Side-chain substitutions in a minibinder against a CobW C-terminal domain

The target is a CobW C-terminal domain-containing protein from Rotaria, possibly a single domain of it: MDIKYITLNSITIELVGEFDFDELDQLIIQILWNEQNTTQEIVRMKGVLCLRNEATYRILQAVGQMYEFISTNENHYDNLRNCFVVIGSNLNQDILIEQFRKCIK

The starting minibinder has 68 residues: VSRYPRLKYPLGFSERPEEDEERRERILRILERDPEQREAFEEYMEEHGEEFSERWRELYEELRRRRQ

Computed backbone of the complex, before any changes:
């Protein structure tokens, strides 16, 4: 990346519960496209998630505006801990956490 | 401040087979018809493609085949 002088910060989001996939997918689209025209710019996301009705963990990976949910073979055994990192500029941790929490069911 | 070309449409996969087939075809149609989006996607793949699953590489190769 050619812009290595801009300060990036990193936040770690830890939430307990299961995400509703459709709501989470829509949130990811919303924040990566910056539909509210904020100064927040997300560069990368990566983490381990629990989705409703799935016994194994999923990996979320985003680079810029491309993203994917990747299946794993790791059973969570009802350990419903979600942990993922968001890297970018002008990140608001409290707002992002609340947005993701709203997708937990 | 933006570090990546701005895309106009979501480019994401969910590993839900029926939904991902629809997403794949929608993405291909967008990239075939919109040169600005196609250039942005190609730049993503050239700079970051190794960081994503094989299905993105397969889509990239199919796009190249369709443009010939």
């Amino acid at each position: 990346m050619d812009i290595k002088y801009i300060t990036l910060n990193s936040i770690t989001i830890e939430l307990v519960g299961e995400f509703d996939f459709d709501e989470l997918d829509q949130l990811i689209i919303q924040i990566l496209w910056n539909e509210q025209n904020t100064t927040q710019e997300i560069v990368r996301m990566k983490g381990v998630l629990c989705l409703r009705n799935e016994a194994t963990y999923r990996i979320l990976q985003a680079v810029g505006q491309m993203y994917e949910f990747i299946s794993t073979n790791e059973n969570h055994y009802d350990n419903l801990r979600n942990c993922f990192v968001v890297i970018g500029s002008n990140l608001n941790q409290d707002i992002l956490i609340e947005q993701f929490r709203k997708c937990i069911k | 401040v933006s570090r990546y070309p701005r895309l106009k449409y979501p480019l994401g996969f969910s590993e839900r087979p029926e939904e991902d087939e629809e997403r794949r075809e929608r993405i291909l149609r967008i990239l075939e018809r919109d040169p600005e989006q196609r250039e942005a996607f190609e730049e993503y793949m050239e700079e970051h493609g190794e960081e994503f699953s094989e299905r993105w590489r397969e889509l990239y190769e199919e796009l190249r085949r369709r443009r010939q």

The site spans the target's strands from Arg58 to Ser71, the loop at Gly64 and Gln65 that joins them, and nearby Glu41, Val43 and Arg44. It is flanked by a helical surface running from Phe21 to Trp33. All structures are computed, and every verdict on binding is a prediction from the modeled interface rather than a measurement. Substituted residues always belong to the binder. Each candidate is built from and compared with the incumbent, the best design so far, which at first is the starting sequence.

1. The first candidate has tyrosine in place of Val1, a terminal residue that only grazes target Glu41. The substitution is predicted to be neutral. The ring finds no lasting partner, and the incumbent stays.

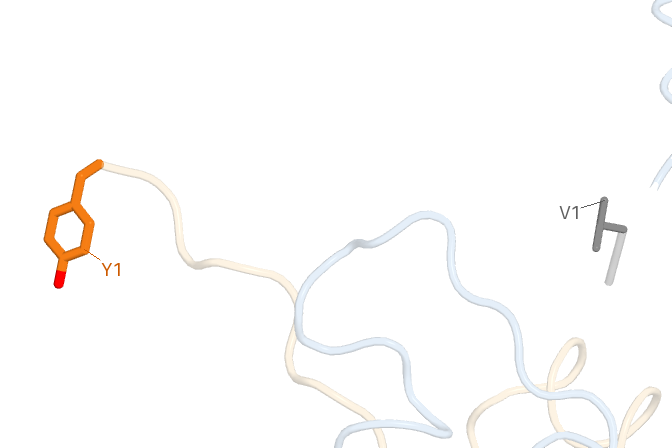
Tyrosine in place of Val1, with the old binder overlaid on the new pose and no target residue near enough to draw; close-ups show old side chains in gray, new ones in orange and target residues in blue. Throughout, dashed lines are the polar contacts of just the one model drawn; the discussion ignores those that don't recur across predictions.

2. Lysine in place of Glu51 reverses a charge in the second helix that forms a salt bridge with target Arg44. In silico, the candidate matches the incumbent. Lys51 sits near a like charge but keeps the backbone hydrogen bond to target Gln61, so the salt bridge appears dispensable.

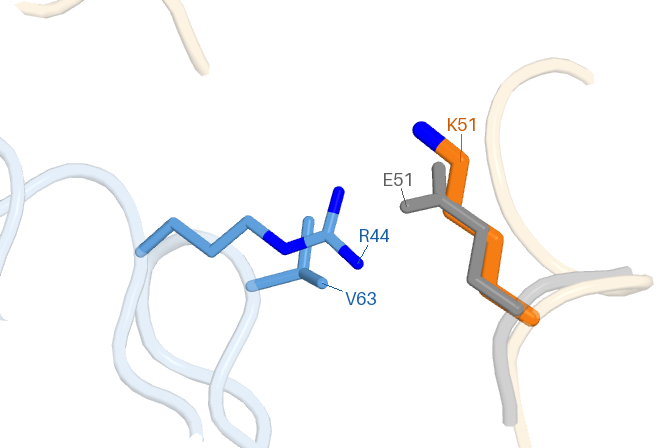
Lysine in place of Glu51, with target Arg44 and Val63.

3. Arginine in place of Glu21 alters a first-helix position with no persistent target contact. The model finds neither gain nor loss, and the arginine likewise engages nothing.

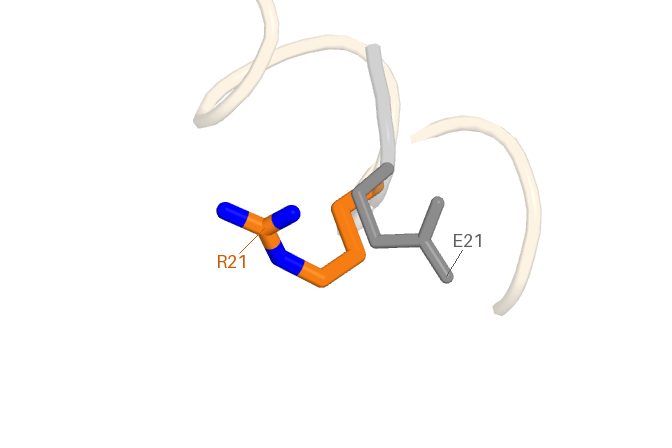
Arginine in place of Glu21, with no target residue within drawing range.

4. Tyrosine in place of Ser2 enlarges a loop residue that brushes target Glu41. Predicted binding is about the same. The added bulk makes no stable contact.

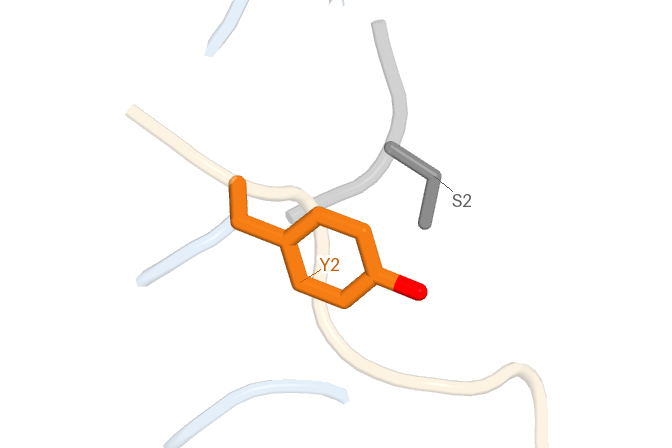
Tyrosine in place of Ser2, with the old binder overlaid on the new pose and no target residue nearby.

5. This candidate combines lysine in place of Arg3 with glutamine in place of Tyr4. Arg3 lies against target Ile6 and Leu8, and Tyr4 against target Val43, Val63 and Gly64. The pair is predicted to be neutral. Neither new residue holds on to the target, which suggests that the N-terminal loop contributes little.

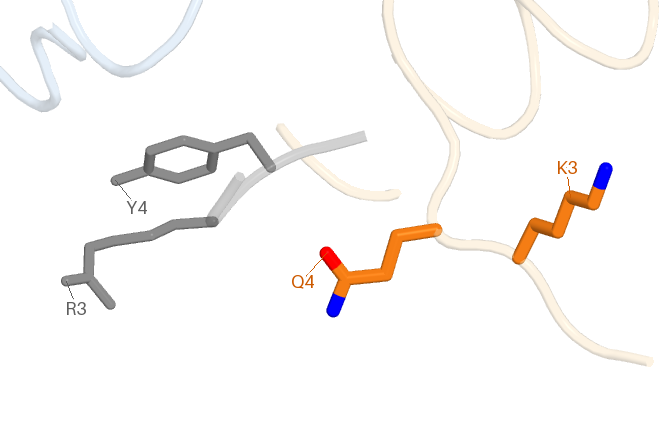
Lysine in place of Arg3 and glutamine in place of Tyr4, with the old binder overlaid on the new pose and no target residue nearby.

6. Isoleucine in place of Val1 slightly lengthens the side chain that skims target Glu41. By the model, the candidate is about as likely to bind as the incumbent. Like tyrosine before it, isoleucine settles on no partner.

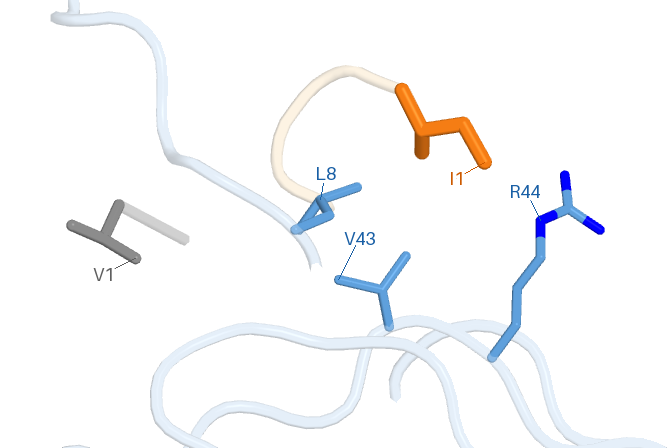
Isoleucine in place of Val1, with the old binder overlaid on the new pose and target Leu8, Val43 and Arg44 drawn.

7. Phenylalanine in place of Arg3, beside target Ile6 and Leu8, accompanies aspartate in place of Glu51, the partner of target Arg44. Together they are expected neither to help nor to hurt. Phe3 extends its nonpolar contact to target Val43 and gains a backbone hydrogen bond to target Glu41, while Asp51 preserves the salt bridge and the bond to target Gln61. These added contacts bring no evident advantage.

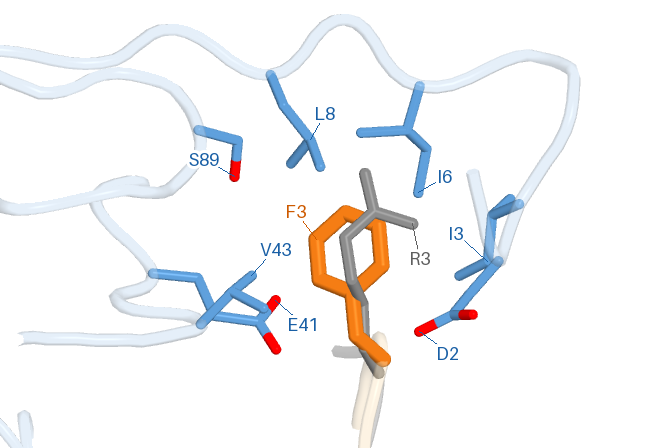
Phenylalanine in place of Arg3, with target Ile6, Leu8, Glu41 and Val43.

8. Histidine in place of Tyr4 is paired with tyrosine in place of Phe52. Tyr4 covers target Val43, Val63 and Gly64, while Phe52, in the loop after the second helix, rests on target Val63 and Met66 through Glu68. The candidate performs on a par with the incumbent in silico. His4 disengages, whereas Tyr52 stays on target Val63 and Met66 and hydrogen-bonds to the former's backbone. Binder Tyr44 also gains a hydrogen bond to target Gln65, so gains and losses may offset each other.

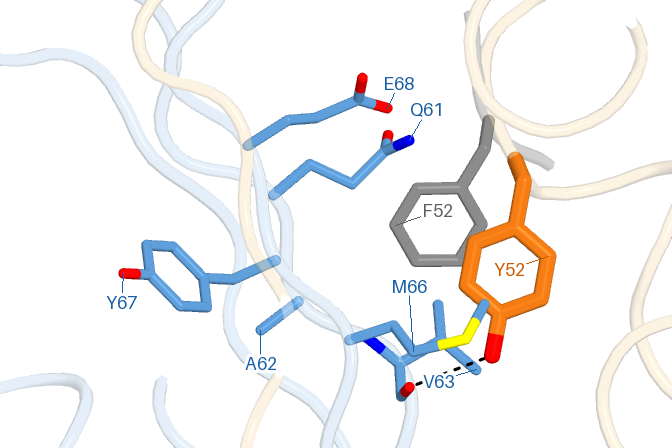
Tyrosine in place of Phe52, with target Val63, Met66, Tyr67 and Glu68.

9. Phenylalanine in place of Arg6 changes a loop residue in glancing contact with target Trp33 and Gln65. No predicted gain or loss follows. The ring settles against target Trp33, a chemically suitable partner, but apparently adds little.

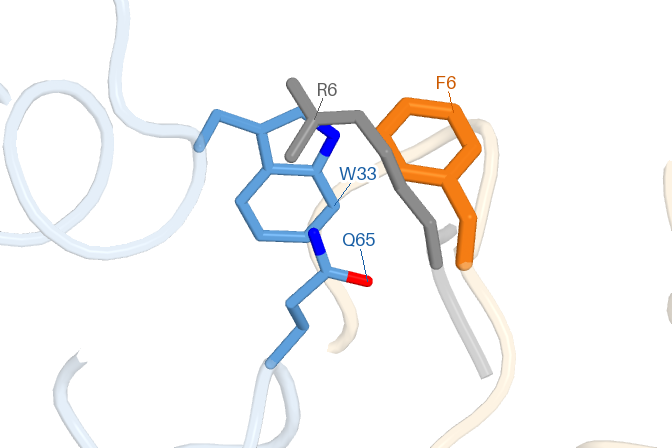
Phenylalanine in place of Arg6, with target Trp33 and Gln65.

10. The next candidate carries tyrosine in place of Arg3, next to target Ile6 and Leu8, and tyrosine in place of Gly12, a strand residue that just reaches target Tyr67. The combination is predicted to be neutral. Tyr3 adds target Val43, Tyr12 meets target Tyr67 and hydrogen-bonds to target Asp25, and binder Arg6 forms a salt bridge with target Glu41. However, binder Phe13 loses its backbone bond to target Tyr67, and binder Arg16 its salt bridge to target Asp22, which may cancel any benefit.

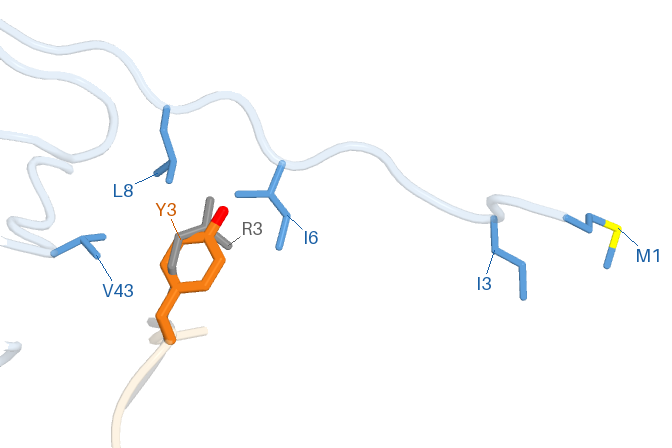
Tyrosine in place of Arg3, with target Ile6, Leu8 and Val43.

11. Glutamate in place of Leu7 puts a charge on a loop residue that touches target Gln65 and bonds to it through the backbone. The modeled outcome is unchanged. Glu7 makes no durable contact and binder Tyr4 leaves target Val43, again suggesting that this loop is expendable. The starting design remains the incumbent.

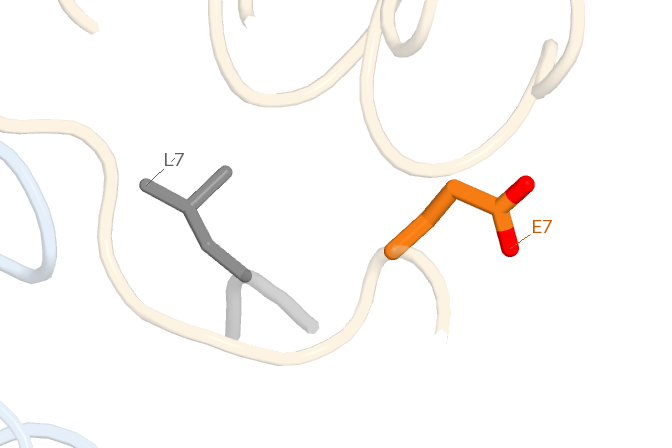
Glutamate in place of Leu7, with the old binder overlaid on the new pose and no target residue nearby.

12. Phenylalanine in place of Leu11 alters the binder's short strand, where leucine lies on target Met66 and pairs backbone to backbone with target Tyr67. The candidate outperforms the incumbent in silico by a wide margin and replaces it. Phe11 keeps that pairing and adds a backbone hydrogen bond with target Gln65. Since backbone bonds do not involve the ring, the larger side chain may act indirectly, seating the strand better along the target's edge.

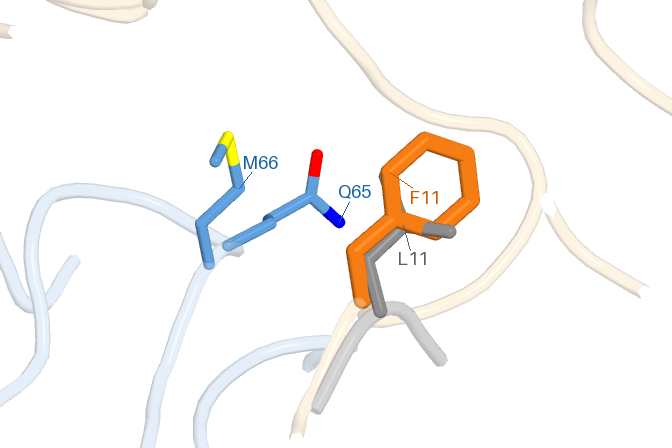
Phenylalanine in place of Leu11, with target Gln65 and Met66.

13. Serine in place of Tyr44 removes a second-helix ring that covers target Gly64 and Met66 and hydrogen-bonds to the backbone of target Gln65. The substitution is predicted to be deleterious and is dropped. Ser44 scarcely reaches target Met66, and binder Tyr4 loses its contacts, although binder Phe52 picks up target Gln61 and Ala62. Serine is probably too short either to cover the target's loop or to bond to it.

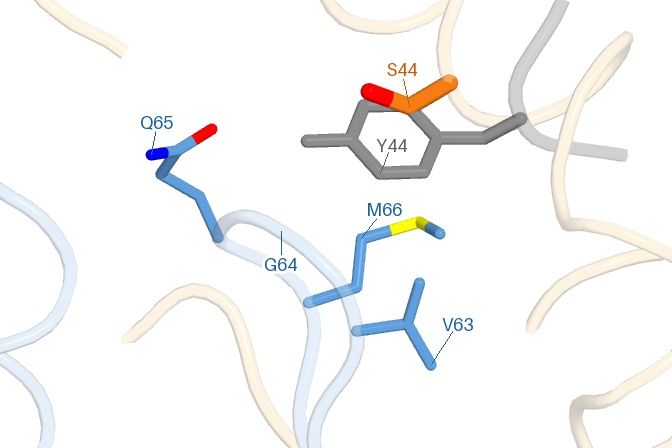
Serine in place of Tyr44, with target Val63 through Met66.

14. Tyrosine in place of Arg16 comes with arginine in place of Glu21, which has no regular target partner. Arg16, in the loop after the strand, leans on target Phe21 and forms a salt bridge with target Asp22, but also lies near positively charged target Arg58. The result is a predicted gain, and both substitutions enter the incumbent. Tyr16 stays on target Phe21 and hydrogen-bonds to target Glu54, trading the salt bridge for relief from the like charge. It is the likelier cause, since binder Arg21 makes no contact and was neutral alone in the starting design.

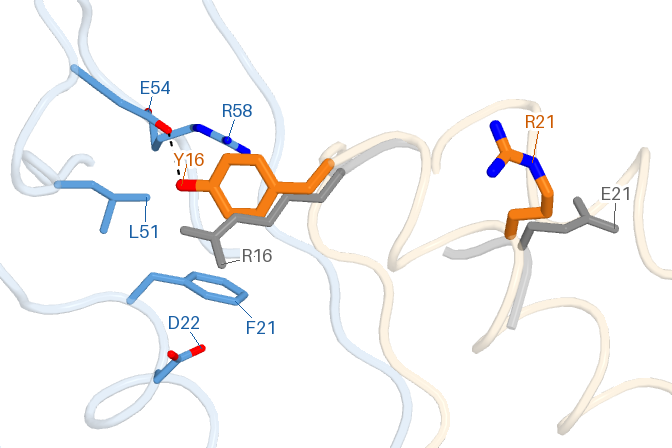
Tyrosine in place of Arg16 and arginine in place of Glu21, with target Phe21, Asp22, Glu54 and Arg58.

15. Tyrosine in place of Phe52 is now tried alone, where the incumbent's ring contacts target Val63 and Met66. The model treats it as neutral, and phenylalanine stays. Tyr52 retains both contacts and again bonds to the backbone of target Val63, so the hydroxyl seems tolerated but unnecessary.

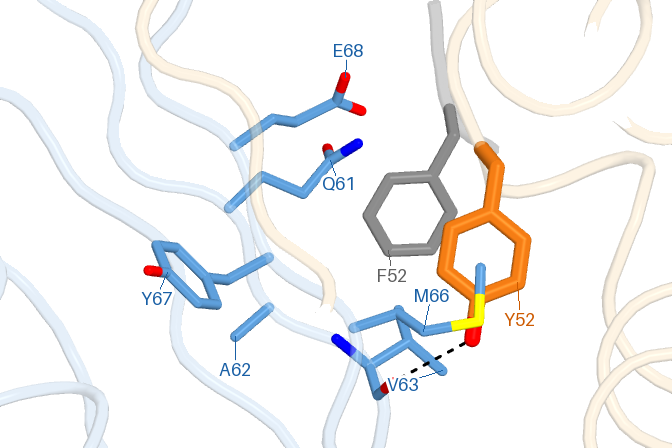
Tyrosine in place of Phe52, with target Gln61, Val63, Met66 and Glu68.

16. Lysine in place of Phe13 changes the strand residue whose backbone pairs with target Tyr67 and Phe69. By the model, this candidate is far less likely to bind, and it is discarded. No reliable pose emerges, so any explanation is tentative. A positive, flexible side chain may be ill suited to the vicinity of target Phe21, Phe69 and Arg58, or the ring may be needed to support the strand.

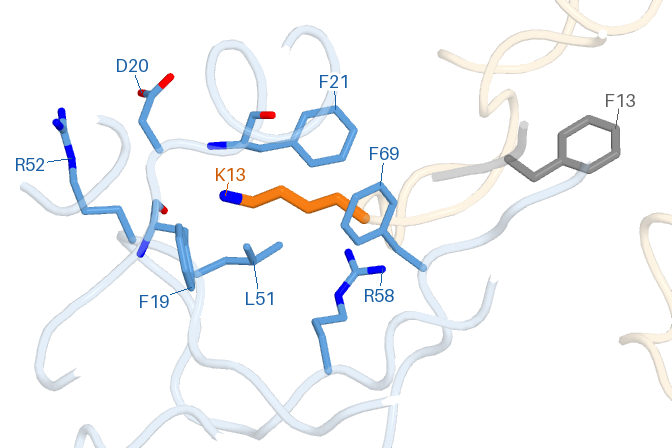
Lysine in place of Phe13, overlaid on the earlier design's pose, with target Phe21, Leu51, Arg58 and Phe69.

17. Methionine in place of Ser14 enlarges a loop residue that touches target Phe21 and bonds through its backbone to target Arg58. The candidate underperforms in silico and is set aside. Met14 keeps both interactions and adds target Phe69, while binder Phe52 gains target Ala62. The contacts do not explain the loss, though a long side chain may strain this loop.

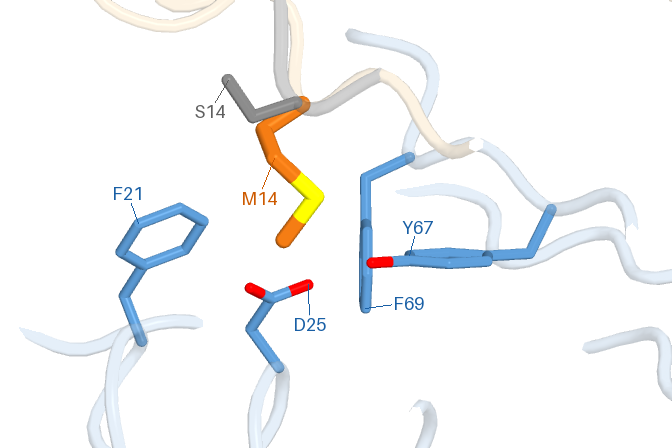
Methionine in place of Ser14, with target Phe21, Asp25, Tyr67 and Phe69.

18. Threonine in place of Tyr16 and valine in place of Phe52 shrink the residues that contact, respectively, target Phe21 and Glu54 and target Val63 and Met66. A large predicted loss follows, and the incumbent stands. The model cannot place this binder with confidence. Short, branched side chains plausibly fail to reach the surfaces the rings covered, but neither substitution can be blamed individually.

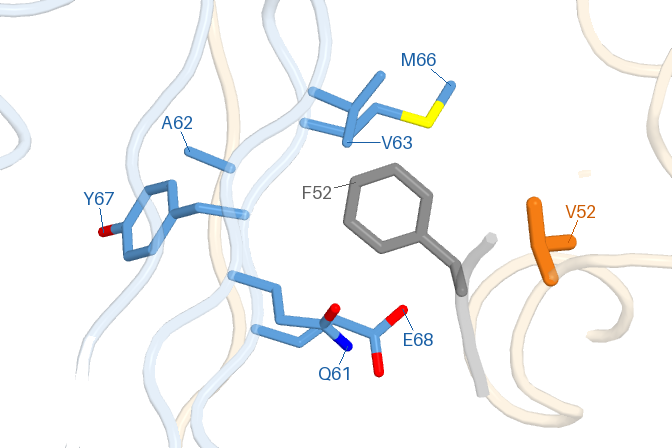
Valine in place of Phe52, with target Val63, Met66, Tyr67 and Glu68.

19. Glutamate in place of Arg26 reverses a charge in the first helix, at a position without sustained target contact. The substitution is predicted to be beneficial and is kept. Glu26 has no steady target partner either, so contacts offer no explanation. An effect on the binder's own helix or charge balance is possible.

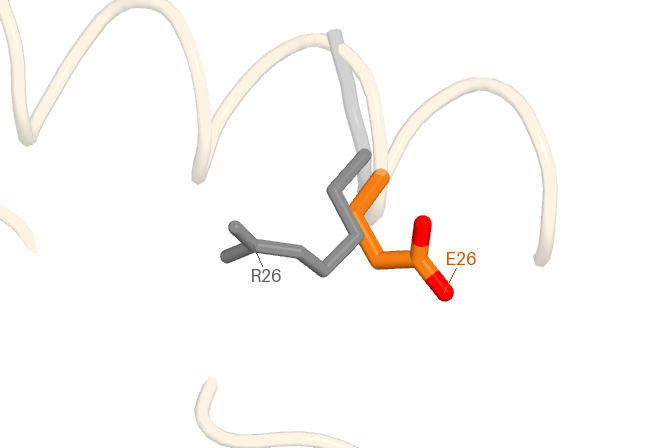
Glutamate in place of Arg26, with no target residue within drawing range.

Candidate 19 is the best design overall and far outperforms the start in silico, with a confidently modeled interface. It carries Phe11, Tyr16, Arg21 and Glu26: VSRYPRLKYPFGFSEYPEEDRERREEILRILERDPEQREAFEEYMEEHGEEFSERWRELYEELRRRRQ

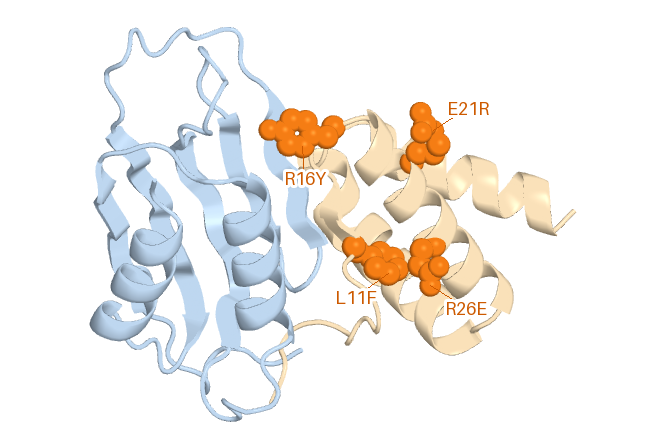
The final complex, with the target in pale blue, the binder in pale orange and the side chains that differ from the start as orange spheres.

For this target, the predictions favor a short binder strand paired with the backbone of target Tyr67 and Phe69, with phenylalanine at binder positions 11 and 13. In the final model, Phe11 lies on target Met66, as do binder Phe41, Tyr44, Phe52 and Trp56, forming an aromatic cluster. Tyrosine is preferred to serine at binder position 44, and either phenylalanine or tyrosine serves at 52. Beside target Phe21, the model favors a small residue at binder position 14 and probably tyrosine at 16. Polar contacts from binder Glu15 to target Ser71, binder Arg23 to target Asp25 and binder Arg55 to target Glu68 complete the interface, though their importance is untested.

The predictions argue against lysine at binder position 13, methionine at 14, serine at 44, and shrinking 16 and 52 together. They favor glutamate at binder position 26 for reasons that remain unclear, and they are largely indifferent to the N-terminal loop and to the charge at 51.